Designing a nanobody against a BRCT domain-containing protein from Blumeria

How can a binder grip a surface that scatters acidic side chains among small hydrophobic patches and exposed backbone? Charged groups are costly to bury, while backbone hydrogen bonds demand close alignment. This site, on a BRCT domain-containing protein from Blumeria, poses both problems for a nanobody. All the structures and changes in binding described here come from computation, not from measurement.

Target sequence: MSVYIDNDETDKLQADGWRLLMIGVKQEGDIEQNTAKAKKFVEQAGGRVARDVSAIKGFYALFPPNKPDADHVSLFCESAGDVLEFAEEDSVVHTQQ

Starting nanobody: QVQLVESGGGLVQAGGSLRLSCTASGRTSSLNTVAWFRQAPGKERDRVSAIFLSRGATWYHDSVKGRFTISRDNAKNTVYLQMNSLKPEDTAVYYCAASVLLFAFGESGFDYWGQGTQVTVSS

Predicted complex (target, then binder):
Amino acid sequence: MSVYIDNDETDKLQADGWRLLMIGVKQEGDIEQNTAKAKKFVEQAGGRVARDVSAIKGFYALFPPNKPDADHVSLFCESAGDVLEFAEEDSVVHTQQ
Amino acid sequence: QVQLVESGGGLVQAGGSLRLSCTASGRTSSLNTVAWFRQAPGKERDRVSAIFLSRGATWYHDSVKGRFTISRDNAKNTVYLQMNSLKPEDTAVYYCAASVLLFAFGESGFDYWGQGTQVTVSS
């Protein structure tokens, strides 16, 4: 299981060009297992899990900035689609509360 | 408003091929994900494949990988599902769905749905 990161480190990574995504997890079957698999796919795609968010039934994750030959978010979505409900880029999370 | 119209369904023998089309009309510039779902008799609707329009990434359910290919023709506002090596278990109503979300997977993330097209694969 990945190590969660706090809001201060999240802000630093976003300033370095990392992309923050709000990831909804599939609510059918074993939800805890789906969540764990989704987090493992985040790490396999080069990302980092930020924190769980019960309101979206999912979690936030950060992905490195895209390079000309690499799209970390697309790699995540292509590999993890069976356990996801959605993924959406979210710039609002760290300006509230 | 967006309308989606599927076509290309029909009856085919096992091992055969079909190409489904999903043509979008209306305010299509806001769409970011187009996907195919299918529903077999007595079953819940299942995910088949998706295309994420911003960069063209694709996703396939394991049961169709290597046999089905999703693609798009932006000039025609059309997404295709090429279905090869069809099996009787592929028999279902196939639905096209579209979402404003960058990456949508589950049914709840899709805002627009077609009426479906029947695919029947005989043994």

Residues are numbered sequentially along each chain, not by an antibody scheme. The site comprises a helical stretch of the target, from Val73 to Asp82, and a strand from Glu85 to Glu89. The nanobody's CDR3 loop runs along the strand, its CDR2 loop faces the helix, and its framework residue Arg47 forms a salt bridge with target Glu85. Every replacement is in the nanobody, and each candidate is built from and compared with the baseline, the best design so far.

Candidate 1. Leu102→His and Gly106→Ile, both in CDR3, are predicted to impair binding severely. In the baseline, these positions make backbone hydrogen bonds to target Glu88 and Glu85, respectively. The candidate has no reliable modelled placement on the target. A branched isoleucine may not fit where glycine sat, but either replacement could be responsible.

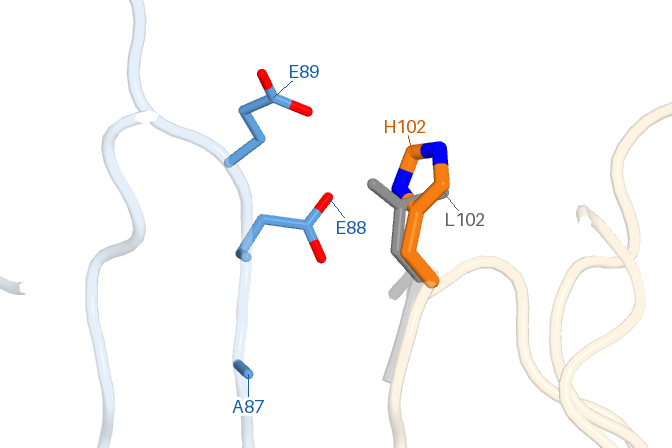
Leu102→His near target Ala87, Glu88 and Glu89, with the old side chain gray, the new one orange and the target's residues blue. Only one of the repeated predictions is pictured each time, with dashes for its possible hydrogen bonds; some don't hold up in repeat predictions, and the text doesn't count them.

Candidate 2. With Trp59→Thr in CDR2 and Leu102→Lys in CDR3, computed binding goes down sharply. Tryptophan lies against target Glu78, Gly81 and Asp82, whereas threonine offers a hydrogen bond to the Glu78 backbone. Lys102 forms a salt bridge with target Glu89, and the nanobody's Arg47 switches from Glu85 to Asp82. The new polar contacts apparently cannot make up for what is lost.

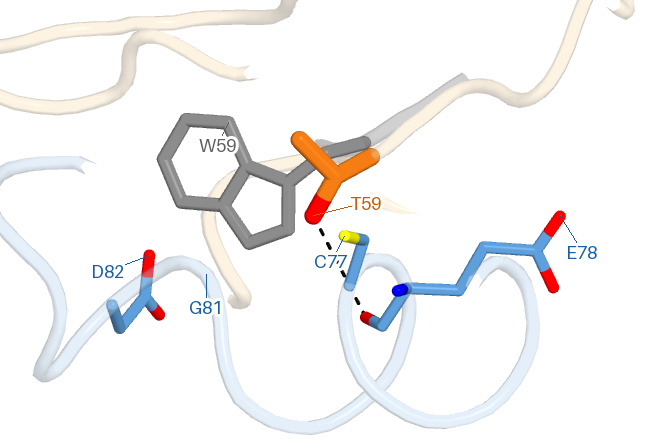
Trp59→Thr beside target Cys77, Glu78, Gly81 and Asp82.

Candidate 3. The CDR3 pair Leu101→Phe and Phe105→Arg is expected to hurt binding badly. Leu101 only grazes the target, but Phe105 nestles among its Cys77, Gly81, Leu84, Glu85 and Phe86 and pairs backbone to backbone with Glu85. No dependable complex emerges. Burying a charge there is a plausible cause, though the two effects are not separated.

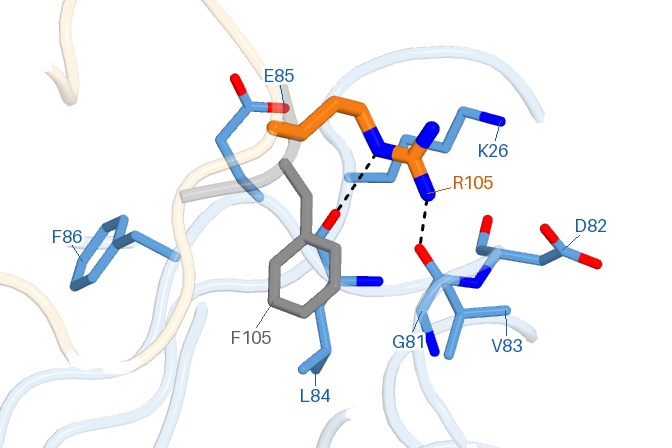
Phe105→Arg with target Lys26 and the stretch from Gly81 to Phe86.

Candidate 4. Phe103→Tyr in CDR3 is predicted to improve binding. Both rings rest on target Val73, Cys77 and Ala87, and both residues keep a backbone hydrogen bond with Ala87. The added hydroxyl has no evident partner, so the contacts leave the gain unexplained. This candidate becomes the baseline.

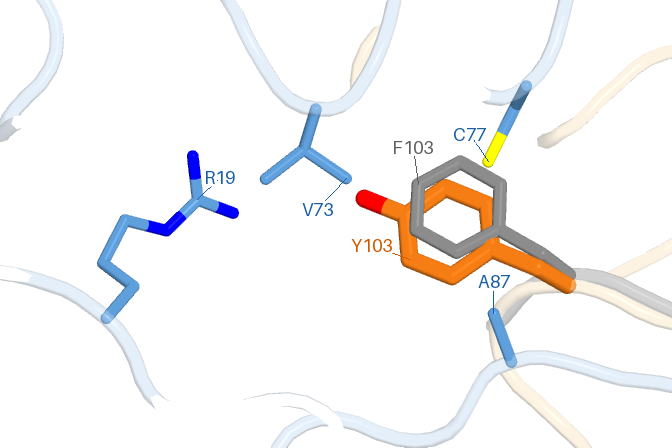
Phe103→Tyr among target Arg19, Val73, Cys77 and Ala87.

Candidate 5. Carrying Phe105→Leu and Gly106→Ser in CDR3, the nanobody is far less likely to bind, by the model. Both original residues hydrogen-bond to the backbone of target Glu85, and the candidate finds no convincing position. Leucine may not fill the ring's space, or serine may disturb a loop shape that glycine allows.

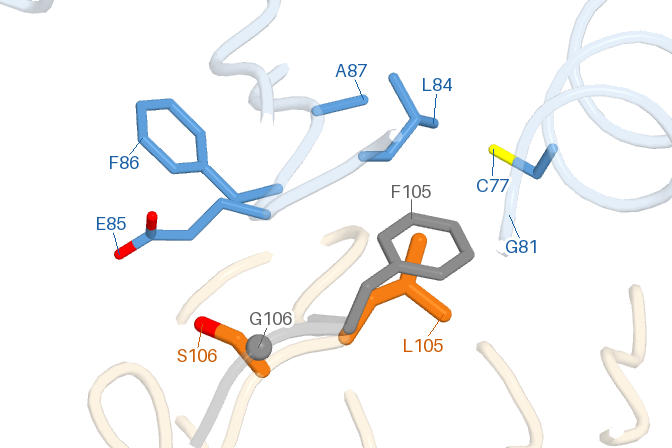
Phe105→Leu and Gly106→Ser near target Cys77, Gly81 and Leu84 to Ala87.

Candidate 6. Arg55→Gln in CDR2 and Gly109→Ala in CDR3 are together predicted to strengthen binding. Arg55, which started out paired with target Asp71, sits close to the like-charged target Arg19 in the current baseline. Neutral glutamine touches this area lightly, probably easing repulsion. Ala109 brushes target Glu85 and Phe86, where glycine had no lasting contact, and the nanobody's Leu101 settles onto Phe86. Either replacement may contribute, and both enter the baseline.

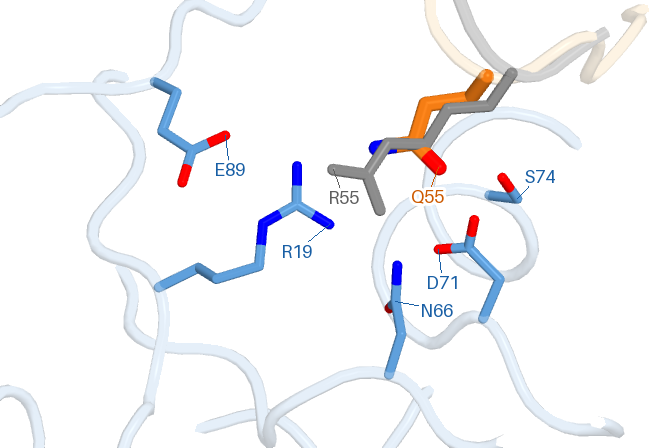
Arg55→Gln with target Arg19, Asn66, Asp71, Ser74 and Glu89.

Candidate 7. Computed binding falls steeply with Leu101→Pro and Phe105→Ala in CDR3. Leu101's packing on target Phe86 and Phe105's contacts between helix and strand give way to an unreliable complex. Proline restricts the backbone and alanine removes a whole ring, so both are possible causes.

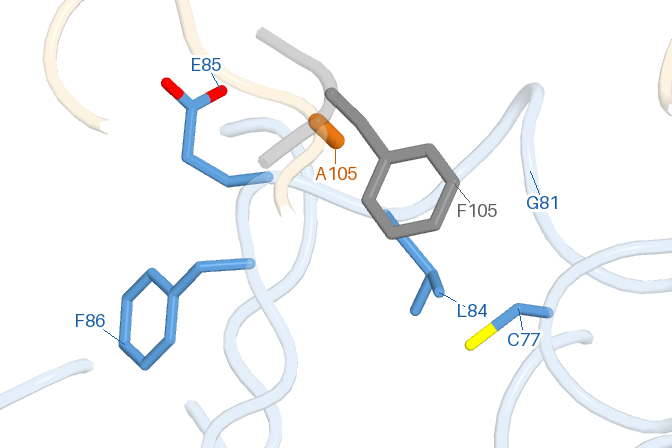
Phe105→Ala beside target Cys77, Gly81, Leu84, Glu85 and Phe86.

Candidate 8. Trp59→Met in CDR2, combined with Ser108→His in CDR3, is predicted to weaken binding. Methionine only skims target Cys77 and Gly81, giving up tryptophan's broad cover of the helix. His108 still hydrogen-bonds to target Glu85, now through backbone. The nanobody's Arg47 again trades Glu85 for Asp82, and its Lys65 gains a salt bridge with target Glu78. As in candidate 2, new charge pairs seem a poor exchange for the original arrangement.

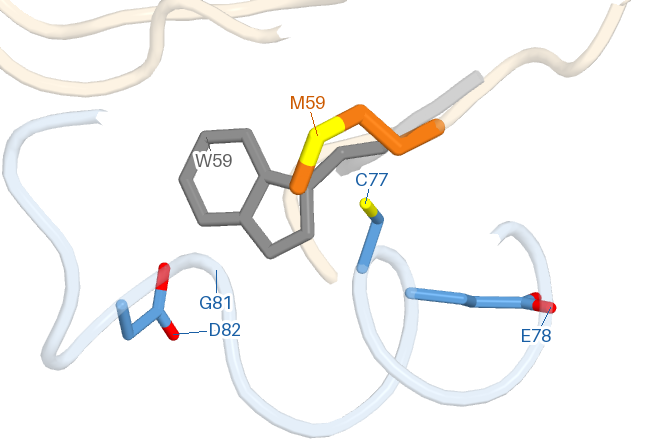
Trp59→Met near target Cys77, Glu78, Gly81 and Asp82.

Candidate 9. Thr58→Tyr in CDR2 leaves predicted binding essentially unchanged. Either residue makes only glancing contact with target Glu78, which suggests that the larger side chain finds nothing to grip. The baseline keeps threonine.

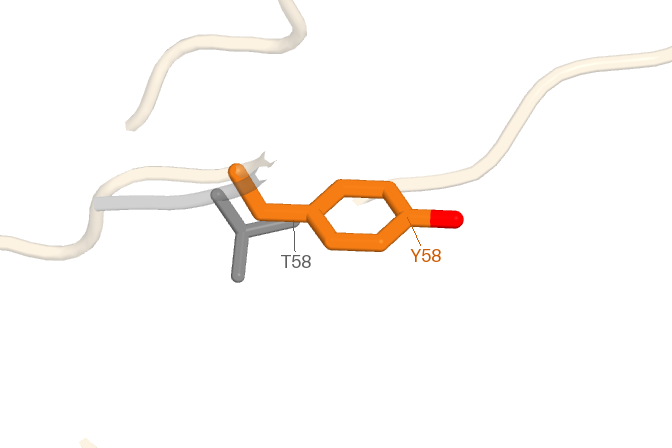
Thr58→Tyr, with no target residue close enough to be drawn.

Candidate 10. Ala104→Tyr in CDR3 is expected to hurt binding greatly. Alanine makes only slight contact with target Glu85 and Phe86, yet tyrosine leaves the nanobody without a credible placement. Position 104 lies between residues that pair with the target's backbone, and a large ring probably disrupts that close fit.

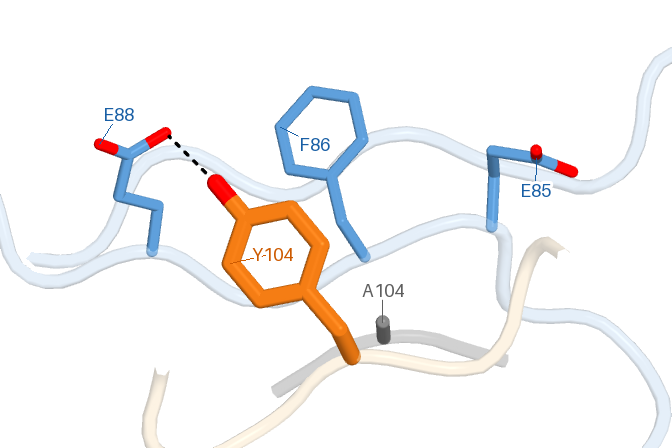
Ala104→Tyr next to target Glu85, Phe86 and Glu88.

Candidate 11. Phe105→Ala alone in CDR3 makes the nanobody much less likely to bind, by the model. With the ring gone from its seat by target Cys77, Gly81 and Leu84, no trustworthy complex forms. This replacement is enough to account for candidate 7. It also suggests that Phe105 is an anchor, consistent with the candidates carrying arginine or leucine here.

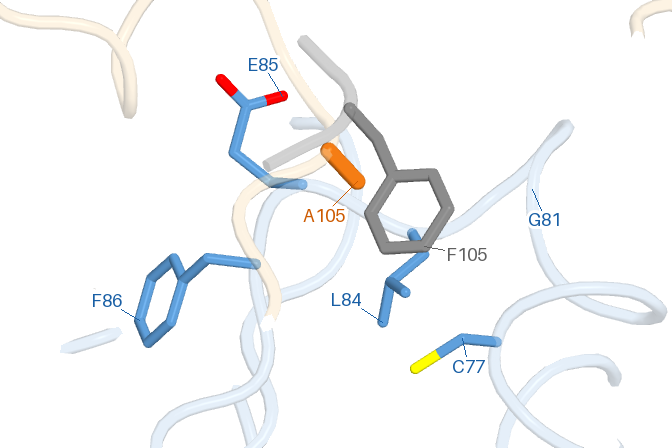
Phe105→Ala with target Cys77, Gly81 and Leu84 to Phe86.

Candidate 12. Phe52→Met in CDR2 is predicted to weaken binding substantially. Both side chains merely brush target Cys77. Elsewhere, the nanobody's Leu102 loses its backbone hydrogen bond to target Glu88, while Tyr103 and Ser108 gain hydrogen bonds to target Arg19 and Glu85. These shifts hardly explain so large a drop, though the ring may help support CDR3.

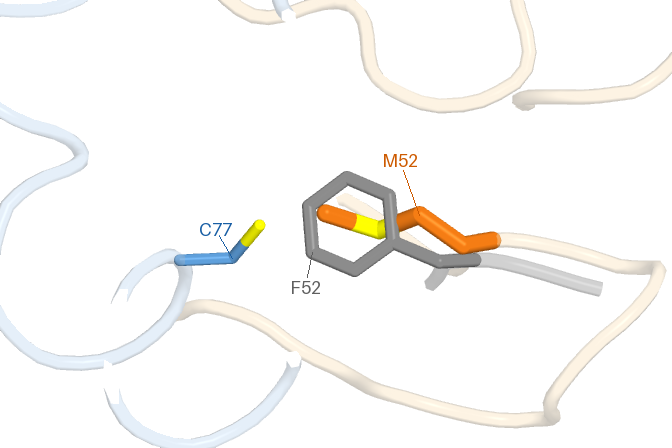
Phe52→Met near target Cys77.

Candidate 13. Phe52→Ile in CDR2 and Leu102→Ile in CDR3 send computed binding far down. Neither isoleucine keeps a lasting hold on the target. Phe52's light touch on Cys77 disappears, as do Leu102's backbone bond to Glu88 and its packing on Glu88 and Glu89. The nanobody's Arg47 also releases target Leu84 and Glu85. Keeping side chains hydrophobic is apparently not enough when their shapes change.

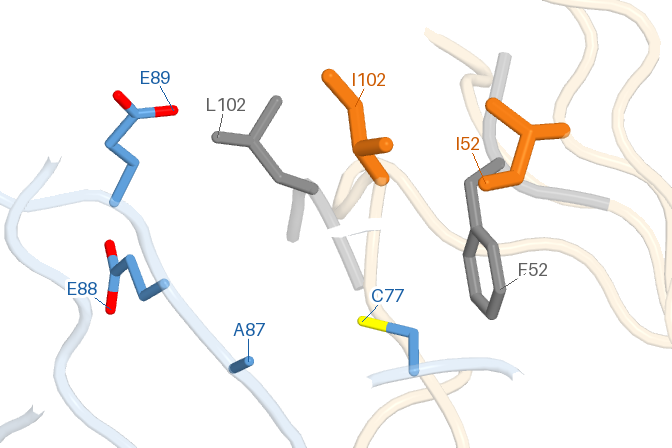
Leu102→Ile and Phe52→Ile with target Cys77, Ala87, Glu88 and Glu89.

Candidate 14. Tyr103→Lys with Ala109→Gly, both in CDR3, is predicted to impair binding heavily. Tyr103 covers the nonpolar patch of target Val73, Cys77 and Ala87, and Ala109 lightly meets Glu85 and Phe86. The candidate's placement is uncertain. Lysine is the likelier culprit, since it brings charge to that patch and earlier baselines accommodated Gly109.

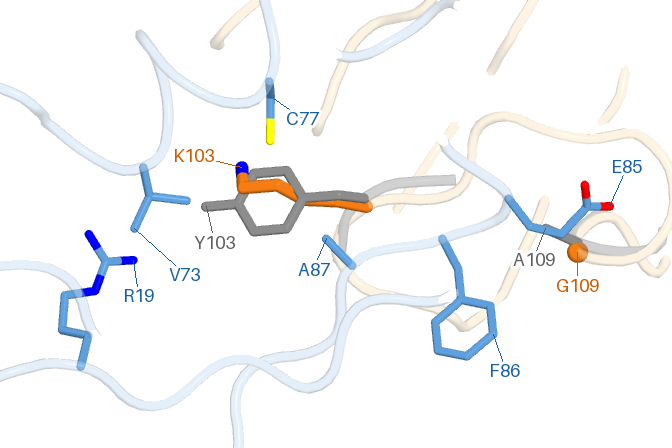
Tyr103→Lys and Ala109→Gly with target Arg19, Val73, Cys77 and Glu85 to Ala87.

Candidate 15. The CDR2 replacements Gln55→Arg and Ala57→Ile are expected to hurt binding. Arginine turns glutamine's light contacts into a salt bridge with target Asp71 and a hydrogen bond to Asn66, but again approaches Arg19. Ile57 rests on target Ser74, as alanine did. The nanobody's Arg47 loses its salt bridge with Glu85, and its Trp59 lifts off Asp82. Repulsion, added bulk or both could explain the decline.

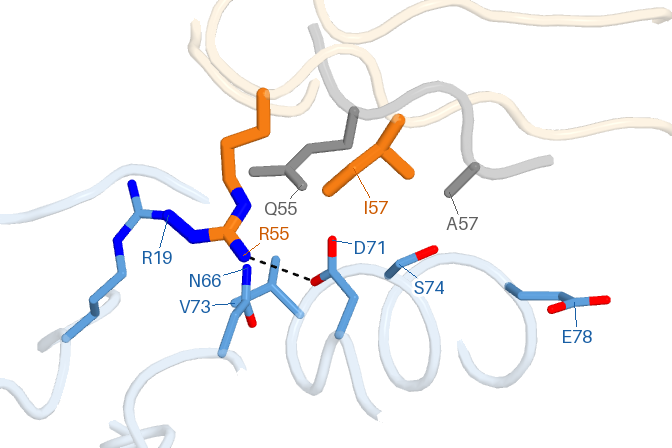
Gln55→Arg and Ala57→Ile with target Arg19, Asn66, Asp71, Val73, Ser74 and Glu78.

Candidate 16. With Tyr103→Leu and Ala109→Phe in CDR3, computed binding goes up. Leucine gives up target Val73 but keeps the packing on Cys77 and Ala87 and the backbone bond with Ala87. Phe109 presses on target Glu85 and Phe86, which alanine only brushed. The nanobody's Phe52 now packs against Cys77, and its Gln55 reaches Val73 and hydrogen-bonds to Arg19, although Ser108 loses its bond to Glu85. The gain plausibly reflects better packing overall and cannot be assigned to one replacement. Both are retained.

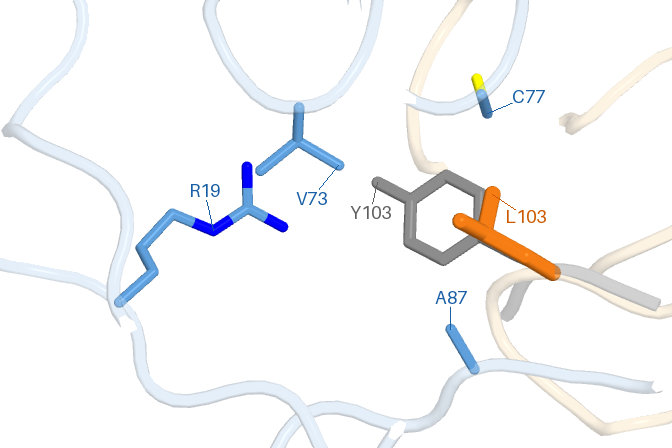
Tyr103→Leu among target Arg19, Val73, Cys77 and Ala87.

Candidate 16 is the best design overall. It differs from the start by Arg55→Gln, Phe103→Leu and Gly109→Phe, has a confidently modelled interface and is predicted to bind far better.

Final nanobody: QVQLVESGGGLVQAGGSLRLSCTASGRTSSLNTVAWFRQAPGKERDRVSAIFLSQGATWYHDSVKGRFTISRDNAKNTVYLQMNSLKPEDTAVYYCAASVLLLAFGESFFDYWGQGTQVTVSS

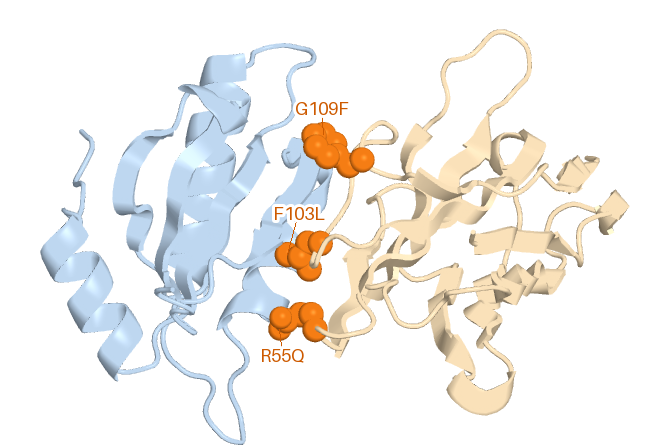
The final complex, with the target pale blue, the nanobody pale orange and side chains that differ from the start as orange spheres.

For this target, the predictions favor a CDR3 that hydrogen-bonds along the strand: nanobody position 102 with target Glu88, 103 with Ala87, and 105 and 106 with Glu85. The side chains they favor are phenylalanine at 105, between helix and strand, and a largely nonpolar residue at 103, over target Cys77 and Ala87. Position 104 is best kept small, and the preferred designs retain Leu102 and Gly106, although these were never varied alone. Leu101 and Phe109 add packing on target Phe86.

Outside CDR3, the predictions favor keeping the nanobody's Phe52, its Trp59 across the helix, and its Arg47 paired with target Glu85. Neutral, polar glutamine appears to suit position 55, where it hydrogen-bonds to target Arg19, Asp71 and Ser74 in the final design. They argue against removing the rings at 52 or 105, crowding position 104, placing charge on the nonpolar patches, or giving up close packing for extra salt bridges to this acidic surface.